The starting design was a nanobody (VHH) set against a bacterial SirA-like domain-containing protein.

Target: MHDASTPVQNLAPDEVFDVRGETCPFPAMYSQRKLKKLPAGRVIEILIDHPPAAEETVPGICAEKNWPYHSVKEDGYWRIKVFKTHP

Starting nanobody: QVQLQESGGGLVQAGGSLRLSCTASGRTILAGAMGWFRQAPGKEREFVATVNEIIESTDYADSVKGRFTISRDNAKNTVYLQMNSLKPEDTAVYYCAATAGLRIRAGGPDNYWGQGTQVTVSS

Predicted starting complex, target first:
Amino acid sequence: MHDASTPVQNLAPDEVFDVRGETCPFPAMYSQRKLKKLPAGRVIEILIDHPPAAEETVPGICAEKNWPYHSVKEDGYWRIKVFKTHP
Amino acid sequence: QVQLQESGGGLVQAGGSLRLSCTASGRTILAGAMGWFRQAPGKEREFVATVNEIIESTDYADSVKGRFTISRDNAKNTVYLQMNSLKPEDTAVYYCAATAGLRIRAGGPDNYWGQGTQVTVSS
Repeated sequence: MHDASTPVQNLAPDEVFDVRGETCPFPAMYSQRKLKKLPAGRVIEILIDHPPAAEETVPGICAEKNWPYHSVKEDGYWRIKVFKTHP
Repeated sequence: QVQLQESGGGLVQAGGSLRLSCTASGRTILAGAMGWFRQAPGKEREFVATVNEIIESTDYADSVKGRFTISRDNAKNTVYLQMNSLKPEDTAVYYCAATAGLRIRAGGPDNYWGQGTQVTVSS
């Protein structure tokens, strides 16, 4: 599985979850549901073009759960890699 | 890797019924979408039905609404397509599809496909 000592930005994602083009509030809601259902030990890359979901909701979940994450702002969206280290 | 195995195809008379099954093995994708597509000879592969756990919805092509029902058994990692009131126009190879993403999209890299099962509806 993934090496816990590797920075999350250097881990290969196991899956990509693209919510770009979804209207508010669905980007945040779908991302939250997906993270809840994602098995522990997985690395997921979430693509979001909705600023509150990308800047607040997903990072807030990761901070609360203590899941490592790394966000990169692209042209018109965010690419957020999350390592779900535990439930 | 996810592997999808379809079963339940065959030959049936018009007006009859068939139930297709698709079982997922390997890494689970139950937290995404599963569905059915079909391809008749000389035609492009077309959408039939989908069940989506993230959106919490089902959807059907207009041509099968009211006749086909998609359902899912999470304990068995299996999706079903109940096909009633079958017509010769339903003749096709039926493919199971799945994604860990939000939606099953044609040509997407996160889509997984079964090998297909033949359904033939005779008049």

Residues are numbered sequentially along each chain, not by an antibody scheme. All structures and binding outcomes here were computed, not measured.

In CDR1, R27 paired with target D14 and A31 touched target K37. CDR2 lay along a target helix, with I54 against F17, Y30, R33 and K34 of the target. In CDR3, L102 met target F17, E22 and Y30, while R103 formed a salt bridge with target E22.

Each trial made swaps in the parent sequence, the best nanobody so far, and only improvements were carried forward.

## Trial 1: CDR2 and CDR3

The swaps were E53L+I55L+G101R. E53 had grazed target K37, I55 had rested on target Y30, and G101 had brushed target V16 and F17. Versus the start, the variant was predicted to bind better, and it became the parent sequence.

R101 formed a salt bridge with target D18 and a hydrogen bond to the target backbone at R20, despite their like charges. L55 additionally reached target R33, while L53 made no lasting contact. The pose shifted: R27 lost its salt bridge, and I29 gained backbone hydrogen bonds with target D14 and V16. These new polar links plausibly helped, though no swap was isolated.

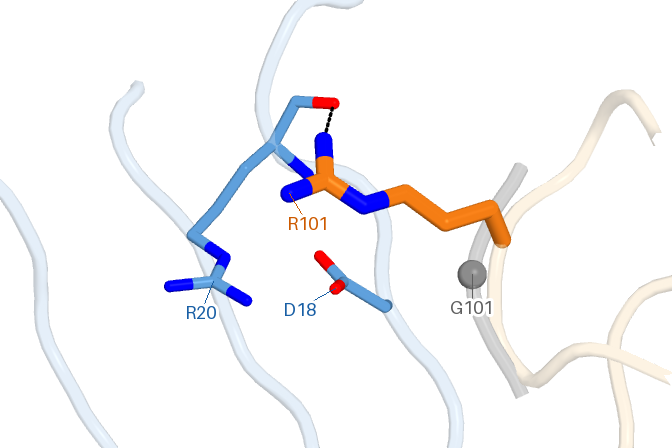
G101R near target D18 and R20, with the old binder overlaid on the new pose (old side chain gray, new orange, target blue). Dashes in these pictures mark polar contacts in a single prediction; the text counts only contacts that most of the models share.

## Trial 2: CDR1 and CDR3

R27D+T28H+R101H changed a marginal arginine, a threonine hydrogen-bonded to the backbone of target P13, and the partner of target D18. From what the model said, this likely diminished binding greatly.

D27 only skimmed target P13, and H28 lacked threonine's hydrogen bond. H101 still bonded to target R20, but histidine is mostly uncharged and the salt bridge vanished, a probable cost.

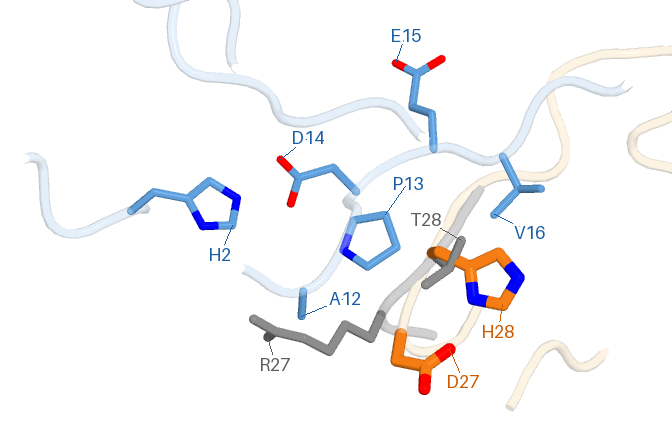
T28H and R27D beside target P13, D14 and V16.

## Trial 3: CDR2 and CDR3

Before I54L+R103D, I54 had nestled against target F17, R33 and K34, and R103 had paired with target E22. The predicted effect was highly unfavorable for binding.

The variant could not be placed reliably. Aspartate would repel target E22, and leucine's different branching may have fitted poorly.

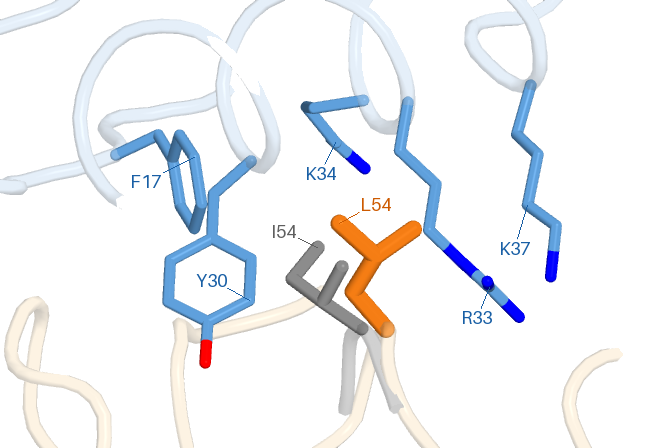
I54L overlaid on the parent pose, among target F17, R33 and K34.

## Trial 4: CDR1 and CDR2

R27W+L55W put tryptophans where R27 had grazed target A12 and D14 and L55 had leaned on target Y30 and R33. Following these swaps, the nanobody was expected to bind far more weakly.

Neither ring found a stable partner. The pose moved, and I54 lost its backbone hydrogen bond to target R33, suggesting that the added bulk was hard to accommodate.

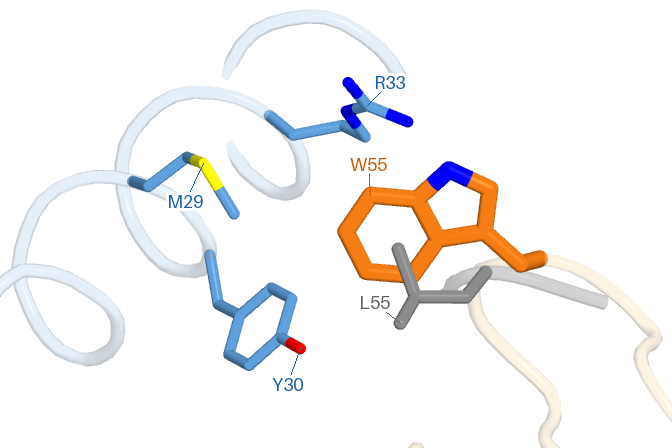
L55W near target M29, Y30 and R33.

## Trial 5: CDR1 and CDR2

In I29V+L55F, I29 had bonded through its backbone to target D14 and V16, and L55 had touched target Y30 and R33. The computed verdict was a loss.

Both new residues kept those contacts, but I54 again lost its hydrogen bond to target R33. An aromatic ring at 55 may have displaced its neighbor.

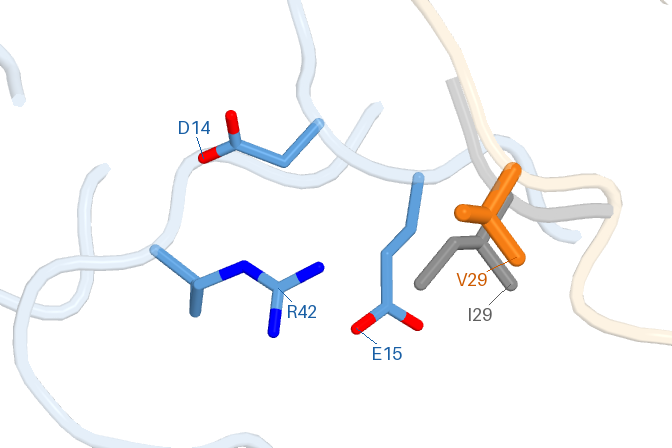
I29V beside target D14, E15 and R42.

## Trial 6: CDR1 and CDR3

A31D+A100S+R101K replaced the arginine at target D18 and two alanines, A31 against target F17 and A100 against target V16. Versus the parent sequence, predicted binding was much worse.

No dependable pose emerged. Both alanines had made backbone hydrogen bonds with the target strand, at close quarters where polar side chains could be costly. Lysine kept the charge but lacks arginine's broad hydrogen-bonding group.

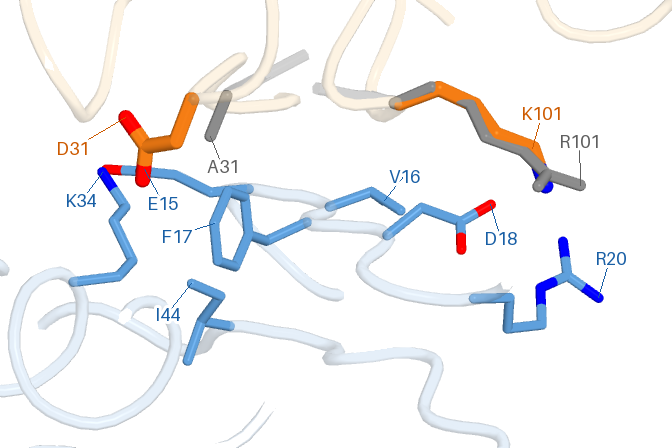
A31D and R101K overlaid on the parent pose, near target F17, D18 and R20.

## Trial 7: CDR3

A100Q+L102F enlarged A100, backbone-bonded to target D18, and L102, lodged among target F17, V19, E22 and Y30. According to the model, this likely weakened binding severely.

The complex's arrangement became uncertain, perhaps because one or both sites lacked spare room.

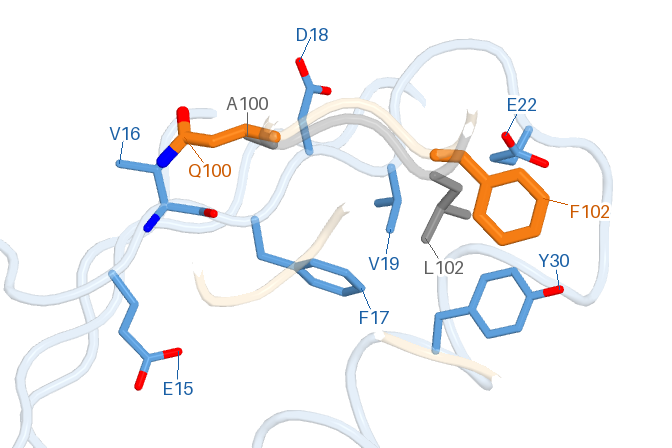
L102F and A100Q overlaid on the parent pose, near target V16, F17 and Y30.

## Trial 8: CDR1 and CDR3

T28M+R101D altered the threonine touching target P13, E15 and V16 and the arginine paired with target D18. The modelled effect on binding was strongly unfavorable.

No convincing placement was found. Methionine has no hydroxyl to offer, and aspartate would face another acid in target D18.

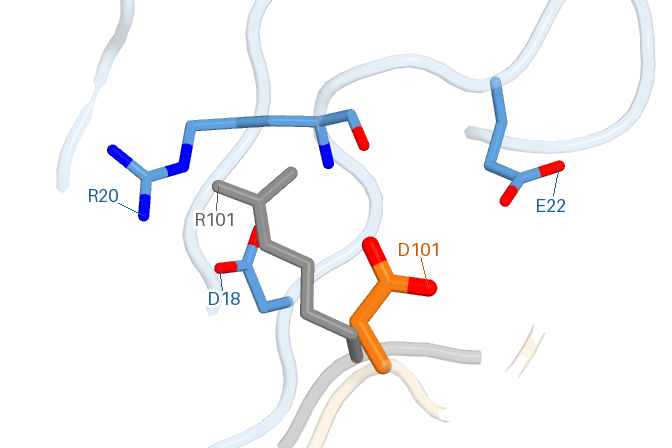
R101D overlaid on the parent pose, near target D18, R20 and E22.

## Trial 9: CDR1

L30M+G32R changed residues in only glancing contact with target V16 and F17, respectively. Afterward, the nanobody was predicted to bind much more weakly.

The model could not settle on a pose. Such light contacts explain little, though glycine may have allowed a close approach that arginine blocked.

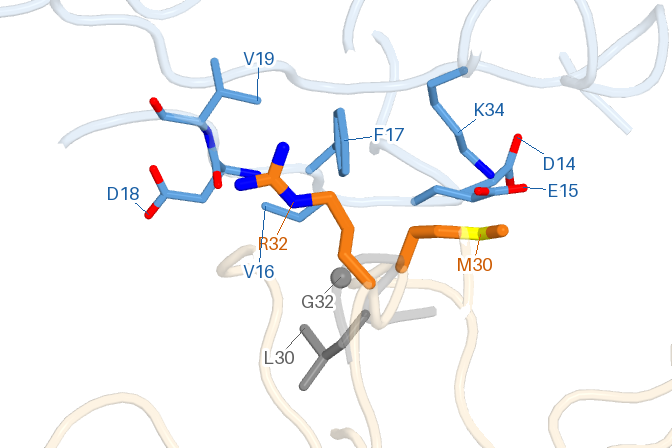
G32R and L30M overlaid on the parent pose, near target V16 and F17.

## Trial 10: CDR3

R101V+L102A shortened the side chains that had engaged target D18 and R20, and target F17 and Y30, respectively. The predicted verdict was a heavy loss.

The nanobody docked differently, with V101 against target P25, A28 and P52, and A102 just reaching target E56. Removing a salt bridge and a hydrophobic contact together probably unseated CDR3.

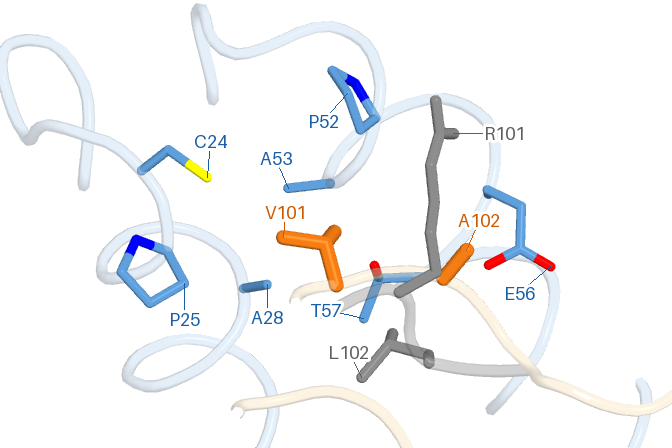
R101V and L102A near target P25, P52 and E56, with the old binder overlaid on the new pose.

## Trial 11: CDR1 and CDR2

G32T+I54R replaced the glycine skimming target F17 and the isoleucine against target F17, R33 and K34. Relative to the parent sequence, computed binding was far worse.

The pose was left unresolved. Arginine would bring positive charge beside two basic target residues, while threonine may have crowded the strand.

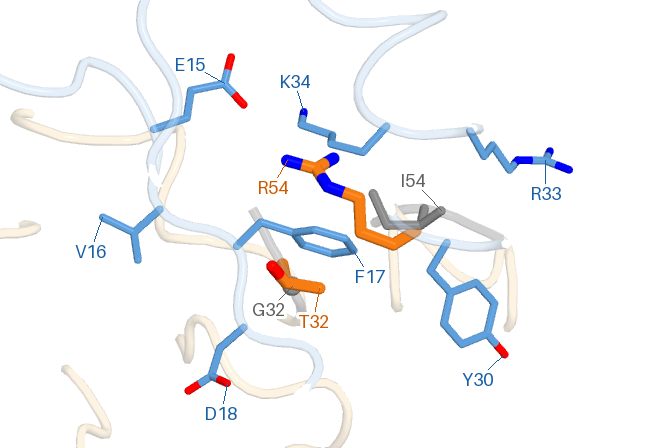
I54R and G32T overlaid on the parent pose, near target F17, R33 and K34.

## Trial 12: CDR1 and CDR2

I29L+S57T involved I29, backbone-bonded to target D14 and V16, and S57, which had no persistent target contact. From the model's output, the pair likely enhanced binding, so it joined the parent sequence.

L29 kept both bonds and T57 stayed free. T28 now pressed against target P13, while framework R72 approached the similarly charged target K37. Subtle settling of CDR1 is possible, but the contacts do not clearly explain the gain.

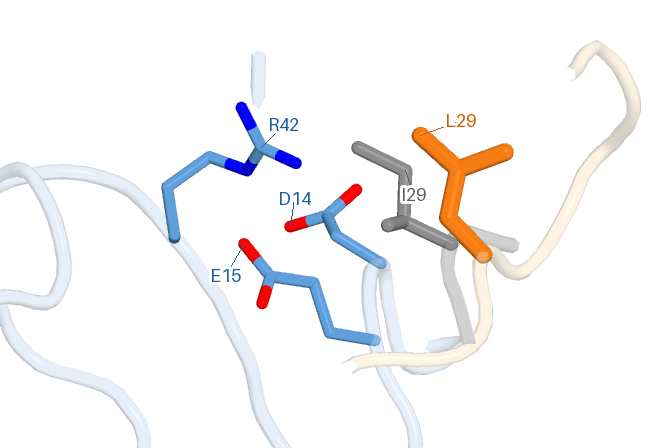
I29L near target D14, E15 and R42.

## Trial 13: all three CDRs

Before A31L+E56Q+R101N, A31 had sat against target F17, while E56 and R101 had formed salt bridges with target K37 and D18, respectively. The expected effect was very unfavorable for binding.

No pose was trustworthy. Neutral amides could preserve neither salt bridge, and leucine may have overfilled position 31.

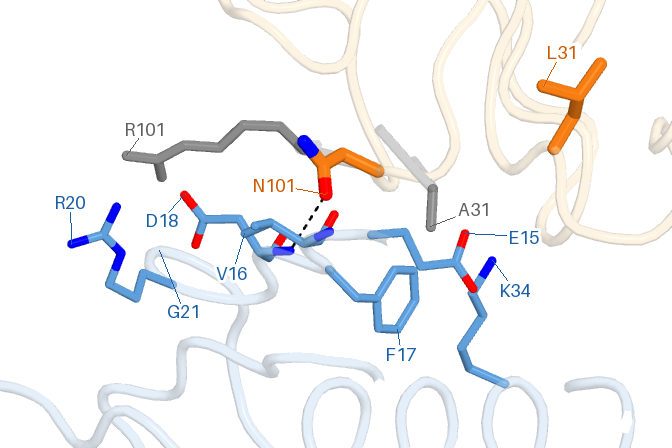
R101N and A31L near target F17, D18 and R20.

## Trial 14: CDR1 and CDR3

R27K+L102N changed an arginine brushing target residues 12–14 and the leucine against target F17, E22 and Y30. With these swaps, the nanobody bound far more weakly in the model.

Its position could not be pinned down. Polar asparagine facing two aromatic rings seemed a likelier cause than the conservative lysine.

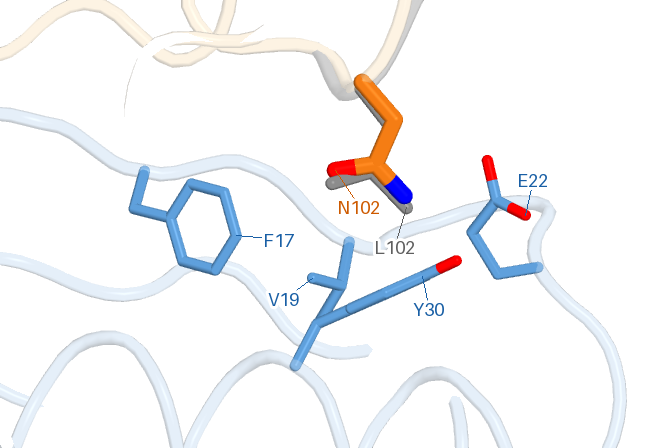
L102N overlaid on the parent pose, among target F17, V19, E22 and Y30.

## Trial 15: CDR2 and CDR3

In E56D+A106L, E56 had paired with target K37, and A106 had lacked any lasting target contact. The computed verdict was a gain, and both swaps entered the parent sequence.

D56 retained the salt bridge, L106 remained off the interface, and L55 lost touch with target R33. The shorter acid might hold its partner with less flexibility, but the contacts leave the reason open.

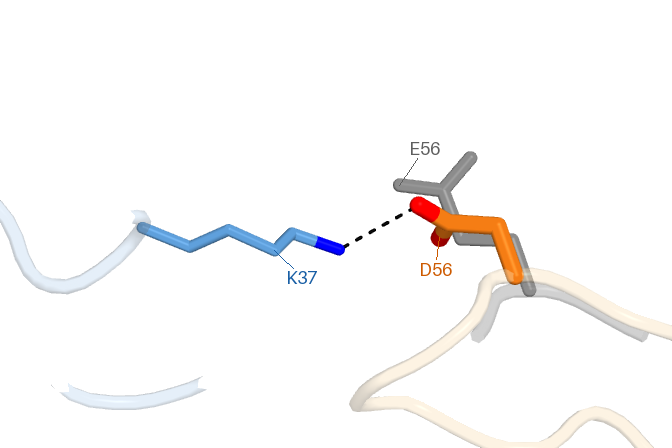
E56D beside target K37.

## Trial 16: CDR1 and CDR2

A31Y+I54M replaced two residues touching target F17, with I54 also backbone-bonded to target R33 and K37. Against the parent sequence, predicted binding was much worse.

No reliable complex resulted. Tyrosine was probably too large for alanine's place, and flexible methionine may have lost isoleucine's fit.

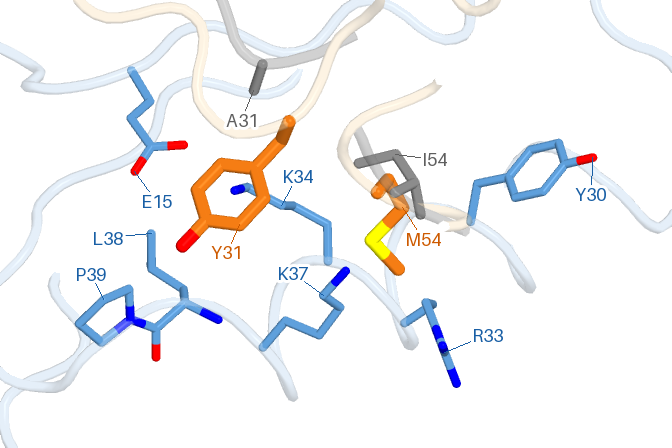
I54M and A31Y overlaid on the parent pose, near target E15, R33 and K34.

## Trial 17: CDR2 and CDR3

L55I+R103A restored the original isoleucine beside target Y30 and removed the arginine paired with target E22. By the model's account, this likely reduced binding sharply.

I55 touched target Y30 and R33, but A103 reached nothing, and L53 lost a backbone hydrogen bond to target K37. The missing salt bridge was a plausible main cause.

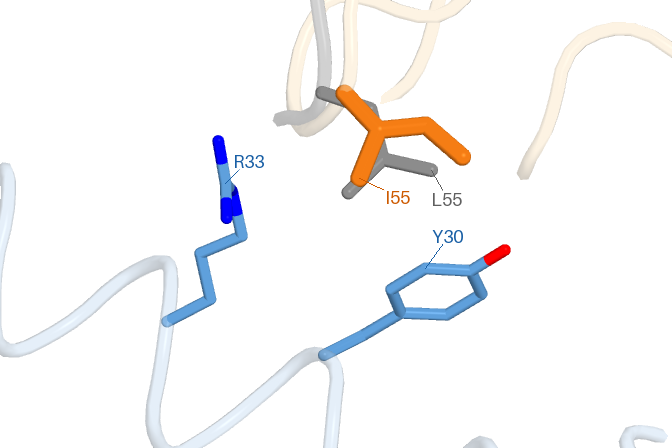
L55I beside target Y30 and R33.

## Trial 18: CDR1 and CDR2

L30I+L53I exchanged two leucines for their isomer: L30 had grazed target V16, and L53 had bonded through its backbone to target K37. The predicted effect was strongly unfavorable.

I30 still grazed its partner, but I53 lost the bond, and T28 and A31 lost packing against target P13 and F17. Branching nearer the backbone may have distorted the loops.

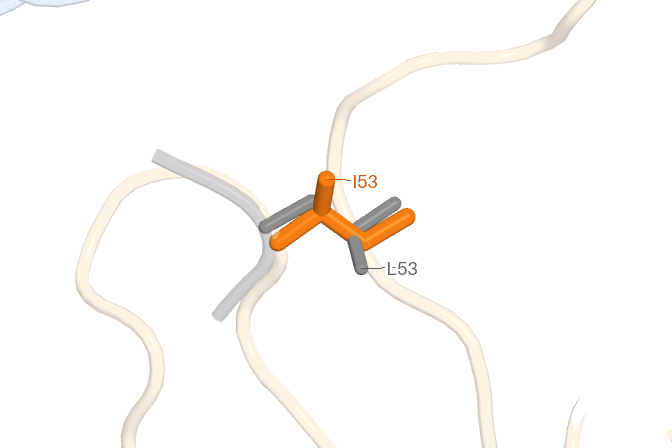
L53I, with no target residue close enough to draw.

## Trial 19: CDR2 and CDR3

D56R+R101M+R103Y replaced the salt-bridge partners of target K37, D18 and E22, respectively. Following this, the nanobody was expected to bind far more weakly.

It had no well-defined pose, probably because all three charge pairs were removed and R56 would repel target K37.

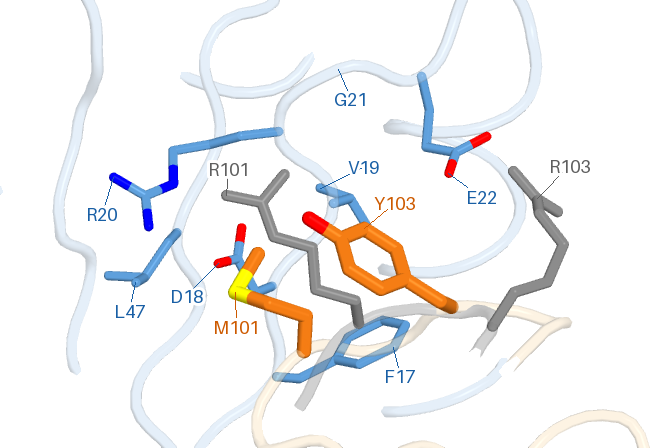
R101M and R103Y overlaid on the parent pose, near target D18, R20 and E22.

## What the predictions favored

The best design came from trial 15 and carried I29L+E53L+I55L+E56D+S57T+G101R+A106L. It was predicted to bind far better than the start, with a confidently modelled interface.

Final nanobody: QVQLQESGGGLVQAGGSLRLSCTASGRTLLAGAMGWFRQAPGKEREFVATVNLILDTTDYADSVKGRFTISRDNAKNTVYLQMNSLKPEDTAVYYCAATARLRIRLGGPDNYWGQGTQVTVSS

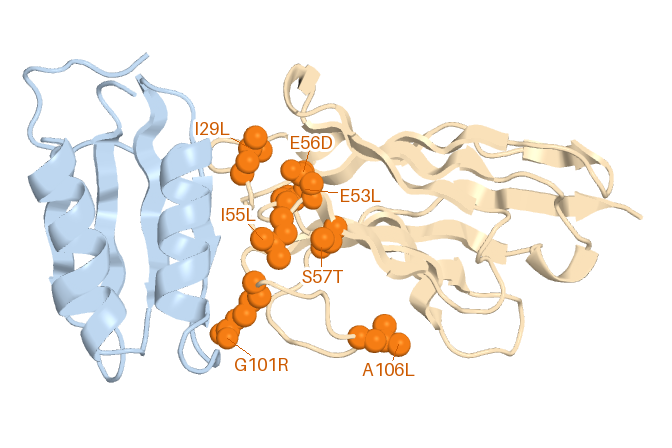
The final complex, with the target pale blue, the binder pale orange and changed side chains as orange spheres.

Because swaps always came in groups, individual preferences remain inferences. The predictions favored backbone pairing with target D14, V16 and D18 through binder positions 29, 31 and 100, with alanines at 31 and 100, glycine at 32 and threonine at 28. Around target F17 and Y30, they favored aliphatic side chains: I54, L55 and L102, supported by L53. They also favored complementary charges, with binder R101 facing target D18, R103 facing target E22, and an acid at 56 facing target K37.

They argued against bulk beside the target strand, aromatic rings at 55, a small or polar residue at 102, and neutralizing or reversing those charge pairs.